User: The target is an Arc family DNA-binding protein from Rhizobium: MSDDSPSRALDKIIIRVPDGLRERIQRAAAKNGRSVNAELVTLLERTYPLPSKLDQHIKEIVDLIVKSPSDQRDYLWDSVAQKINAARFKPEE

The starting minibinder is: PSPADRARMRELEAEKRRLQRRAQRIADRMVARGDGPDAQADQAALERALLRHGRILQEMRELA

Here is the predicted structure of the unmutated complex.
């Protein structure tokens, strides 16, 4: 059976690591039940996450608020702030 | 509410007003400039202001 996996189509990064680091990564990966590659990808995705969907729509929200009557802007900013916090953090109720 | 809670509420209200004025200035700038080289920086600054604004609202609810 060929060992051709989808990983061959993925981007590649080559890094040099100081003495001892490879072994420490190997031990952590084994402890977590995954490959060295998966261990590193998990850490990197946590450190450099994809942007949230809310970031993609913030211009639409901004346009709505800027076009709204000035006497409603306090209410609208509070509402948007609450929604953004709910999307990013689970508030305690 | 205690005198300390009332003082904290006034402090939070003042900070909320300052953040809202900053958010409004950023929003006005984003609409006026549209898409351009500064749009991503403006969006990031606005998001940070909104996250802080929401934390203020949460704290105000807990004091009420």
């Amino acid at each position: 059976m060929s060992d051709d996996s989808p990983s061959r189509a993925l981007d590649k990064i080559i890094i040099r690591v100081p003495d001892g680091l490879r072994e420490r990564i190997q031990r952590a990966a084994a402890k977590n039940g995954r490959s060295v590659n998966a261990e590193l990808v998990t850490l990197l995705e946590r450190t450099y996450p994809l942007p949230s969907k809310l970031d993609q729509h913030i211009k639409e929200i901004v346009d709505l608020i800027v076009k709204s009557p000035s006497d409603q802007r306090d209410y609208l900013w509070d509402s948007v702030a609450q929604k953004i916090n709910a999307a990013r953090f689970k508030p305690e109720e | 509410p205690s005198p300390a809670d009332r003082a904290r509420m006034r402090e939070l209200e003042a900070e909320k007003r300052r953040l809202q004025r900053r958010a409004q200035r950023i929003a006005d700038r984003m609409v006026a400039r549209g898409d351009g080289p500064d749009a991503q920086a403006d969006q990031a600054a606005l998001e940070r202001a909104l996250l802080r604004h929401g934390r203020i609202l949460q704290e105000m609810r807990e004091l009420a």

Where do they meet?

Advisor: Two binder helices lie against a helical surface of the target, where hydrophobic Ile58, Val62, Trp77 and Ile84 sit among acidic Asp55, Asp74 and Asp78. All structures and outcomes here are computed, not measured.

User: Binder Lys16 forms a salt bridge with target Asp78. Does Lys16 to Arg strengthen binding?

Advisor: Yes, predicted binding goes up, and Arg16 joins the running best. The bridge persists, perhaps suiting arginine's broader charged group, and binder Gln20 gains a hydrogen bond to Asp78 while losing some other contacts.

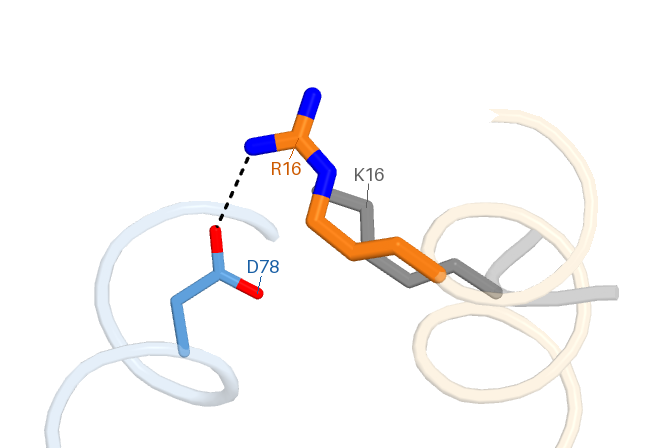
Lys16 to Arg beside Asp78, with the old side chain gray, the new orange and target residues blue. Throughout, dashed lines are the polar contacts of just the one model drawn; a bond that most other predictions lack is treated as absent in the text.

User: Asp28 grazes target Val66, and Leu46 rests against Ile58 and Trp77. Would skipping Asp28 to Glu with Leu46 to Ile mean missing a better binder?

Advisor: No, predicted binding declines. Glu28 reaches Val66, but Ile46 trades both partners for Val62, which binder Met30 stops touching. Poorer packing is plausible, though neither edit is isolated.

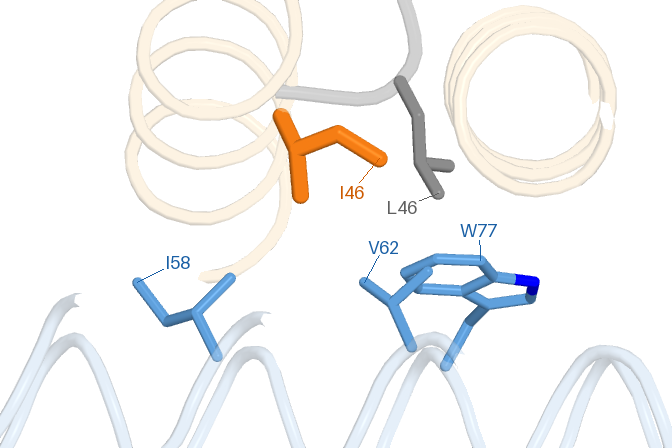
Leu46 to Ile among Ile58, Val62 and Trp77.

User: Gln20 hydrogen-bonds to target Asp78 and Asp74's backbone; Arg55 skims Asn85. Would I regret ordering Gln20 to Phe with Arg55 to Thr?

Advisor: Probably; predicted binding gets far worse, with no reliable pose. Phenylalanine's ring cannot make those hydrogen bonds, though Thr55 may share the blame.

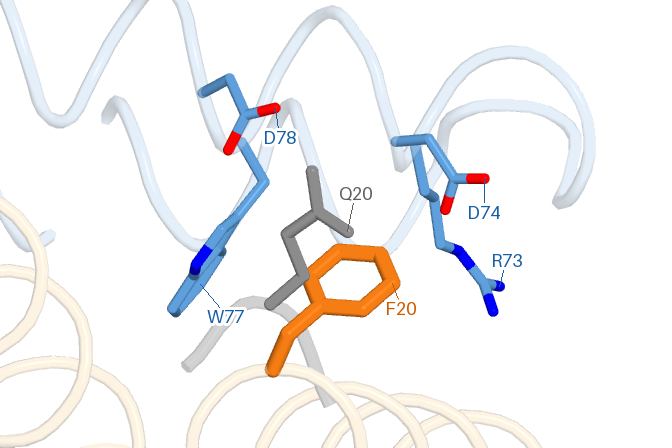
Gln20 to Phe near Asp74, Trp77 and Asp78.

User: Arg16 pairs with target Asp78, and Gln24 hydrogen-bonds to Trp77. Is Arg16 to Pro with Gln24 to Glu bad news?

Advisor: Yes, very bad in the prediction, which finds no convincing complex. Proline removes the bridge and may disrupt the helix, while glutamate adds charge near an acidic patch. Either could be responsible.

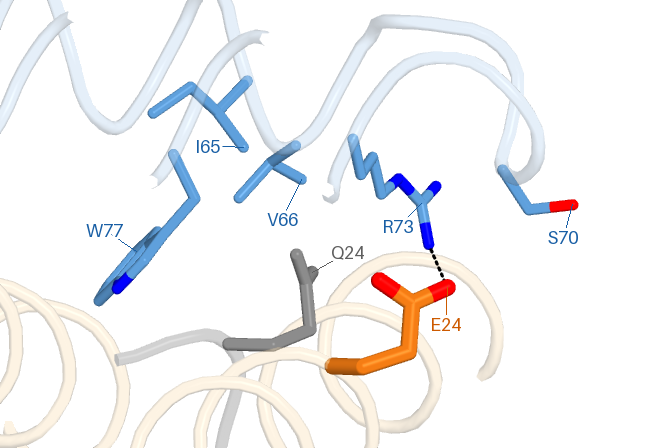
Gln24 to Glu near Arg73 and Trp77.

User: Leu50 nestles among target Trp77, Val80, Ala81 and Ile84; Arg61 brushes Gln82. Predict the outcome of Leu50 to Ala with Arg61 to Asn.

Advisor: Complex formation is predicted to be strongly disfavoured, leaving the pose uncertain. Alanine probably underfills that hydrophobic pocket, although Asn61's share is unknown.

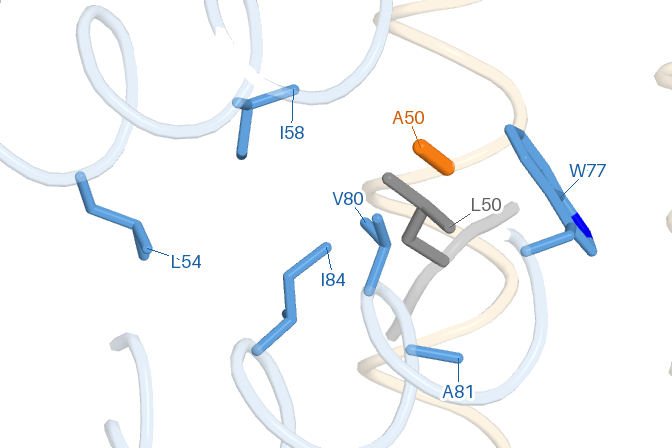
Leu50 to Ala among Trp77, Val80, Ala81 and Ile84.

User: His53 lies against target Trp77, Asp78 and Ala81, hydrogen-bonding to Asp78. Does His53 to Phe help?

Advisor: No, it is predicted to bind far worse, without a dependable pose. The likely cost is a larger, nonpolar ring that cannot hydrogen-bond to the carboxylate.

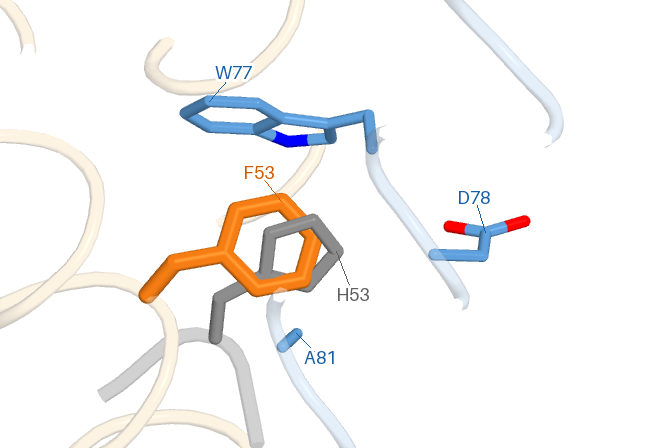
His53 to Phe beside Trp77, Asp78 and Ala81.

User: Ala23 touches target Trp77; Gln43 hydrogen-bonds to Asp55 and contacts Ile58. I'm tempted to drop Ala23 to Ser with Gln43 to Ile. Would I miss out?

Advisor: Yes, predicted binding is better, and both edits enter the running best. Ser23 stays against Trp77, while Ile43 packs along Asp55, Ile58 and Lys59. Broader packing may outweigh the lost hydrogen bond, but the edits' contributions cannot be separated.

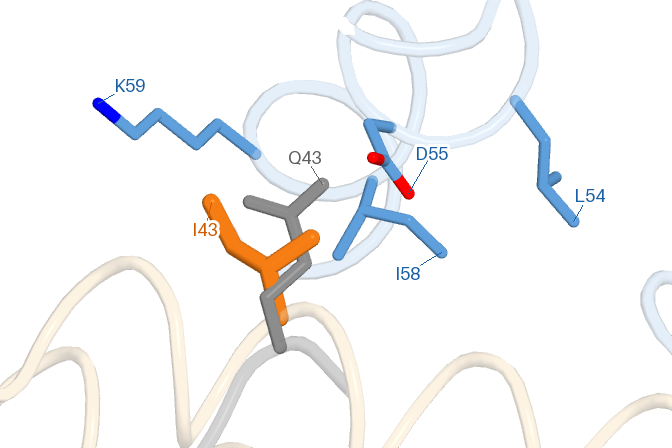
Gln43 to Ile beside Asp55, Ile58 and Lys59.

User: Gln40 grazes target Asp55, and Leu51 leans on Ile84 and Arg88. Would I regret Gln40 to Arg with Leu51 to Ala?

Advisor: Not really; predicted binding is about unchanged, so neither is adopted. Arg40 meets Pro49, while Ala51 retains only a faint Arg88 contact. Leu51's packing seems dispensable.

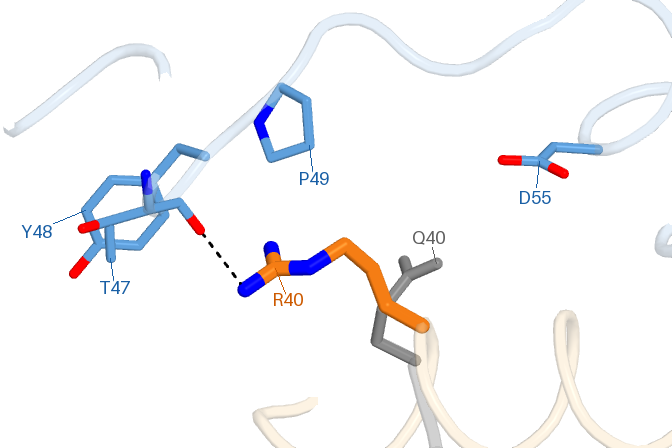
Gln40 to Arg near Pro49 and Asp55.

User: Is Gln20 to His bad news, given glutamine's hydrogen bonds to target Asp74 and Asp78?

Advisor: Neither good nor bad, by prediction. His20 keeps both bonds and adds packing against Asp78, suggesting a ring is tolerated if it can donate hydrogen bonds.

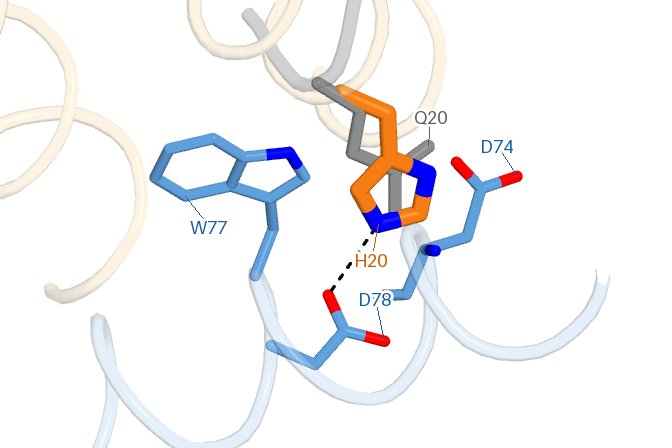
Gln20 to His beside Asp74, Trp77 and Asp78.

User: Gln40 skims target Asp55, and Ala41 has no lasting partner. Predict the effect of Gln40 to Arg with Ala41 to Arg.

Advisor: Complex formation is predicted to be essentially unaffected. Arg40 reaches Pro49 and Arg41 finds no stable contact, so the added charges apparently go unused.

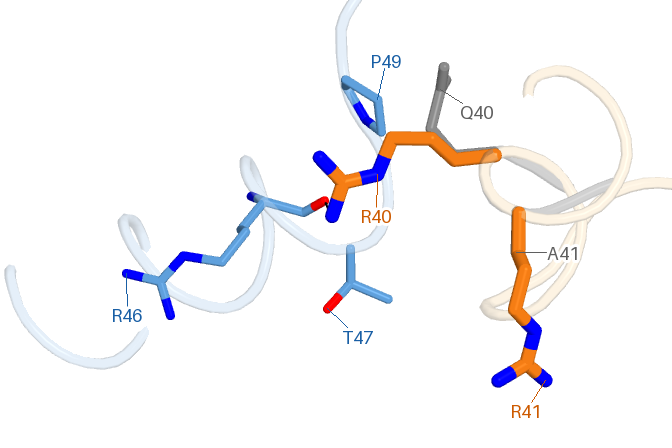
Gln40 to Arg and Ala41 to Arg near Arg46, Thr47 and Pro49, with the old binder overlaid on the new pose.

User: Does Gln40 to Arg alone improve on that faint Asp55 contact?

Advisor: No, predicted binding stays about the same. Arginine only brushes target Pro49 and Asp55, forming no salt bridge.

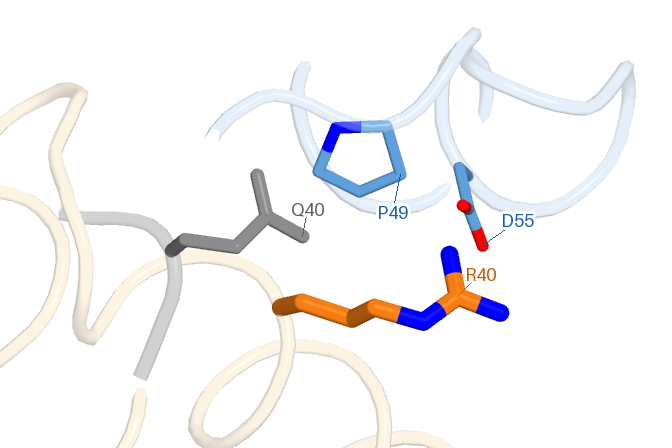
Gln40 to Arg beside Pro49 and Asp55.

User: Gln20 holds target Asp74 and Asp78; Leu51 covers Ile84 and Arg88. Would omitting Gln20 to His with Leu51 to Ala cost me a better binder?

Advisor: No, it is expected to bind about the same. Histidine again preserves the hydrogen bonds, and Ala51's retreat to a light Arg88 contact seems harmless.

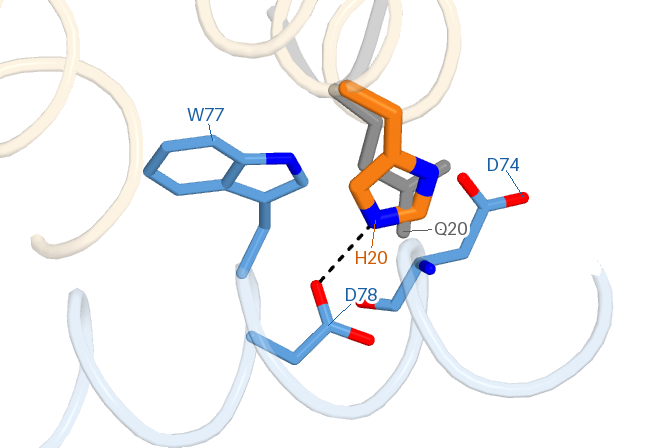
Gln20 to His near Asp74, Trp77 and Asp78.

User: Leu57 sits against target Asp78 and Gln82. Would I regret ordering Leu57 to Gln?

Advisor: Probably; predicted binding gets worse. Gln57 hydrogen-bonds to Asp78's backbone, which apparently fails to replace leucine's packing, even against polar neighbours.

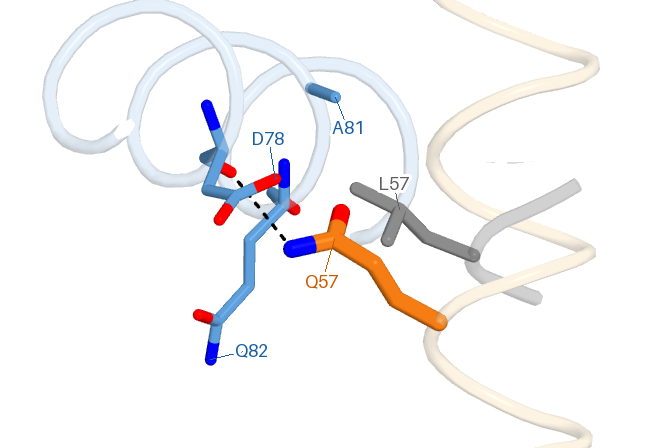
Leu57 to Gln beside Asp78, Ala81 and Gln82.

User: Leu46 contacts target Ile58 and Trp77, and Leu51 contacts Ile84 and Arg88. Is Leu46 to His with Leu51 to Ala bad news?

Advisor: Yes, predicted binding falls sharply, and no trustworthy pose emerges. Since Ala51 is tolerated in other variants, suspicion falls on polar histidine in a hydrophobic spot that seems to fit leucine.

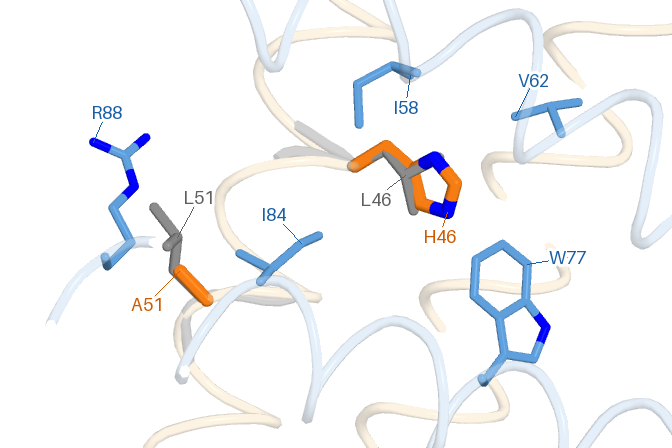
Leu46 to His and Leu51 to Ala near Ile58, Trp77, Ile84 and Arg88, with the variant overlaid on the earlier pose.

User: Arg61 lightly touches target Gln82 and Asn85. Predict the outcome of Arg61 to Lys.

Advisor: Complex formation is predicted to change little. Lysine has no persistent partner, suggesting those contacts matter little.

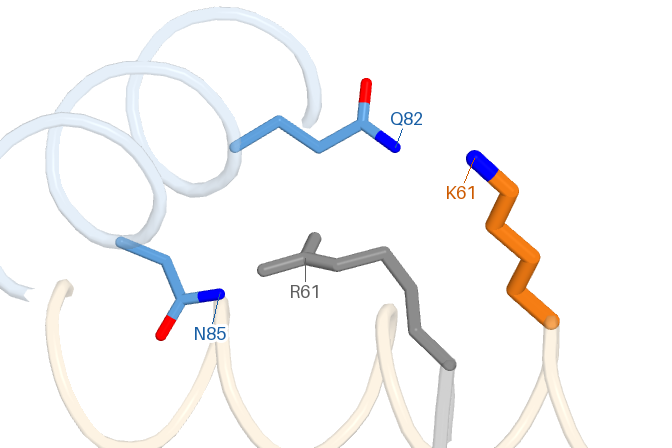
Arg61 to Lys near Gln82 and Asn85.

User: Gln58 grazes target Asn85. Does Gln58 to Glu bind better?

Advisor: No, predicted binding stays about level. Glutamate's contact is equally faint, so its charge probably has little to act on.

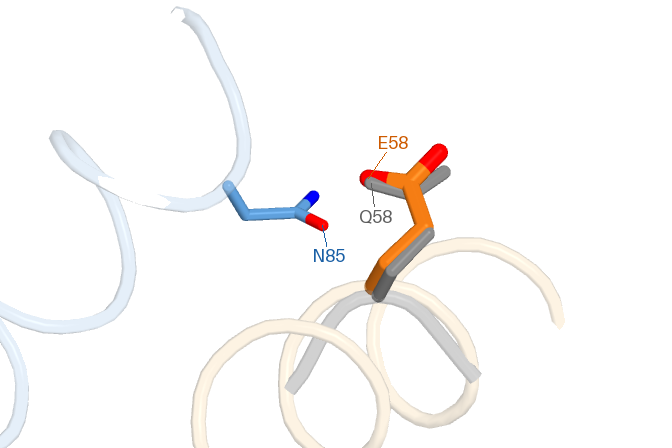
Gln58 to Glu beside Asn85.

User: Glu47 touches target Leu54 near the like-charged Asp55; Leu51 rests on Ile84 and Arg88. Would dropping Glu47 to Leu with Leu51 to Ala mean missing a better binder?

Advisor: Yes, predicted binding improves, and both join the running best. Leu47 packs against Leu54, Ile58 and Phe89, while Ala51 and binder Arg48 meet Pro91. Replacing a repelled charge with hydrophobic packing probably helps, though Leu47 is not isolated and Ala51 may make room.

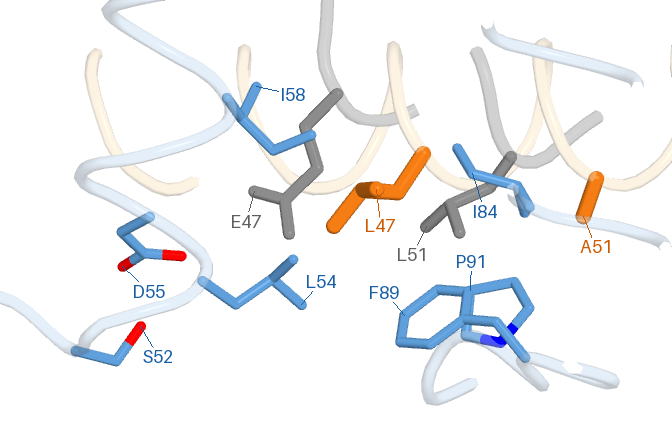
Glu47 to Leu and Leu51 to Ala near Leu54, Asp55, Ile58, Phe89 and Pro91.

User: Leu47 sits among target Leu54, Ile58 and Phe89; Gly54 skims Ala81 and Asn85. Would I regret Leu47 to Tyr with Gly54 to Gln?

Advisor: Probably; predicted binding worsens. Tyr47 keeps Leu54 but swaps its other partners for Ile84 and Arg88, and the Pro91 contacts vanish. Gln54 gains hydrogen bonds to the backbone of Ala81 and Gln82. Added bulk at either position may disturb the fit.

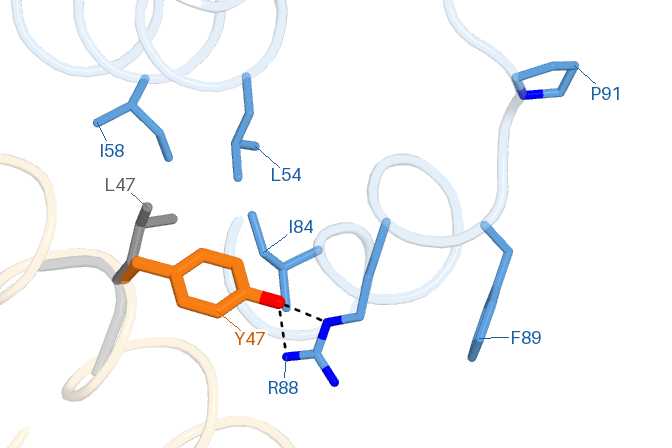
Leu47 to Tyr among Leu54, Ile58, Ile84, Arg88 and Phe89.

User: Which design is best overall?

Advisor: The one carrying Arg16, Ser23, Ile43, Leu47 and Ala51, predicted to bind far better than the start: PSPADRARMRELEAERRRLQRRSQRIADRMVARGDGPDAQADIAALLRALARHGRILQEMRELA

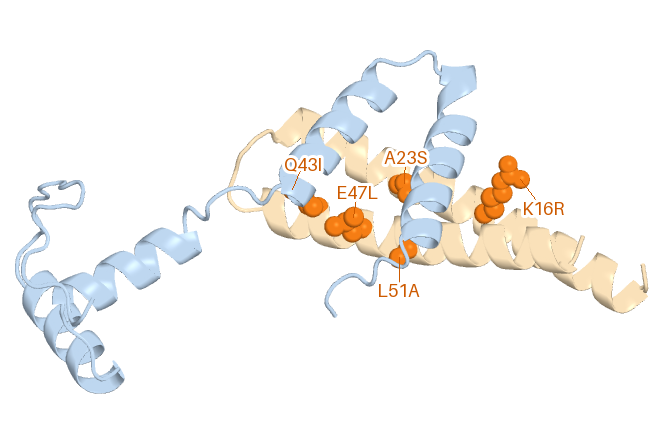
The final complex, with the target pale blue, the binder pale orange and changed side chains as orange spheres.

User: What does this target want from a binder?

Advisor: The predictions favor hydrophobic packing bordered by polar partners for the target's aspartates. Binder Leu46 and Leu50 cover Trp77 and its surroundings, Ile43 and Leu47 cover Ile58, and Leu57 rests against Asp78 and Gln82. Asp78 also pairs with Arg16 and hydrogen-bond donors: glutamine or histidine at binder position 20, and histidine at 53. Positions 40, 41, 58 and 61 seem indifferent to the conservative or arginine edits tried.

The predictions disfavor phenylalanine at 53 and glutamine at 57. On the weaker evidence of paired edits, also avoid proline at 16, phenylalanine at 20, replacing Leu46, shrinking Leu50, and acidic or bulky aromatic side chains at 47.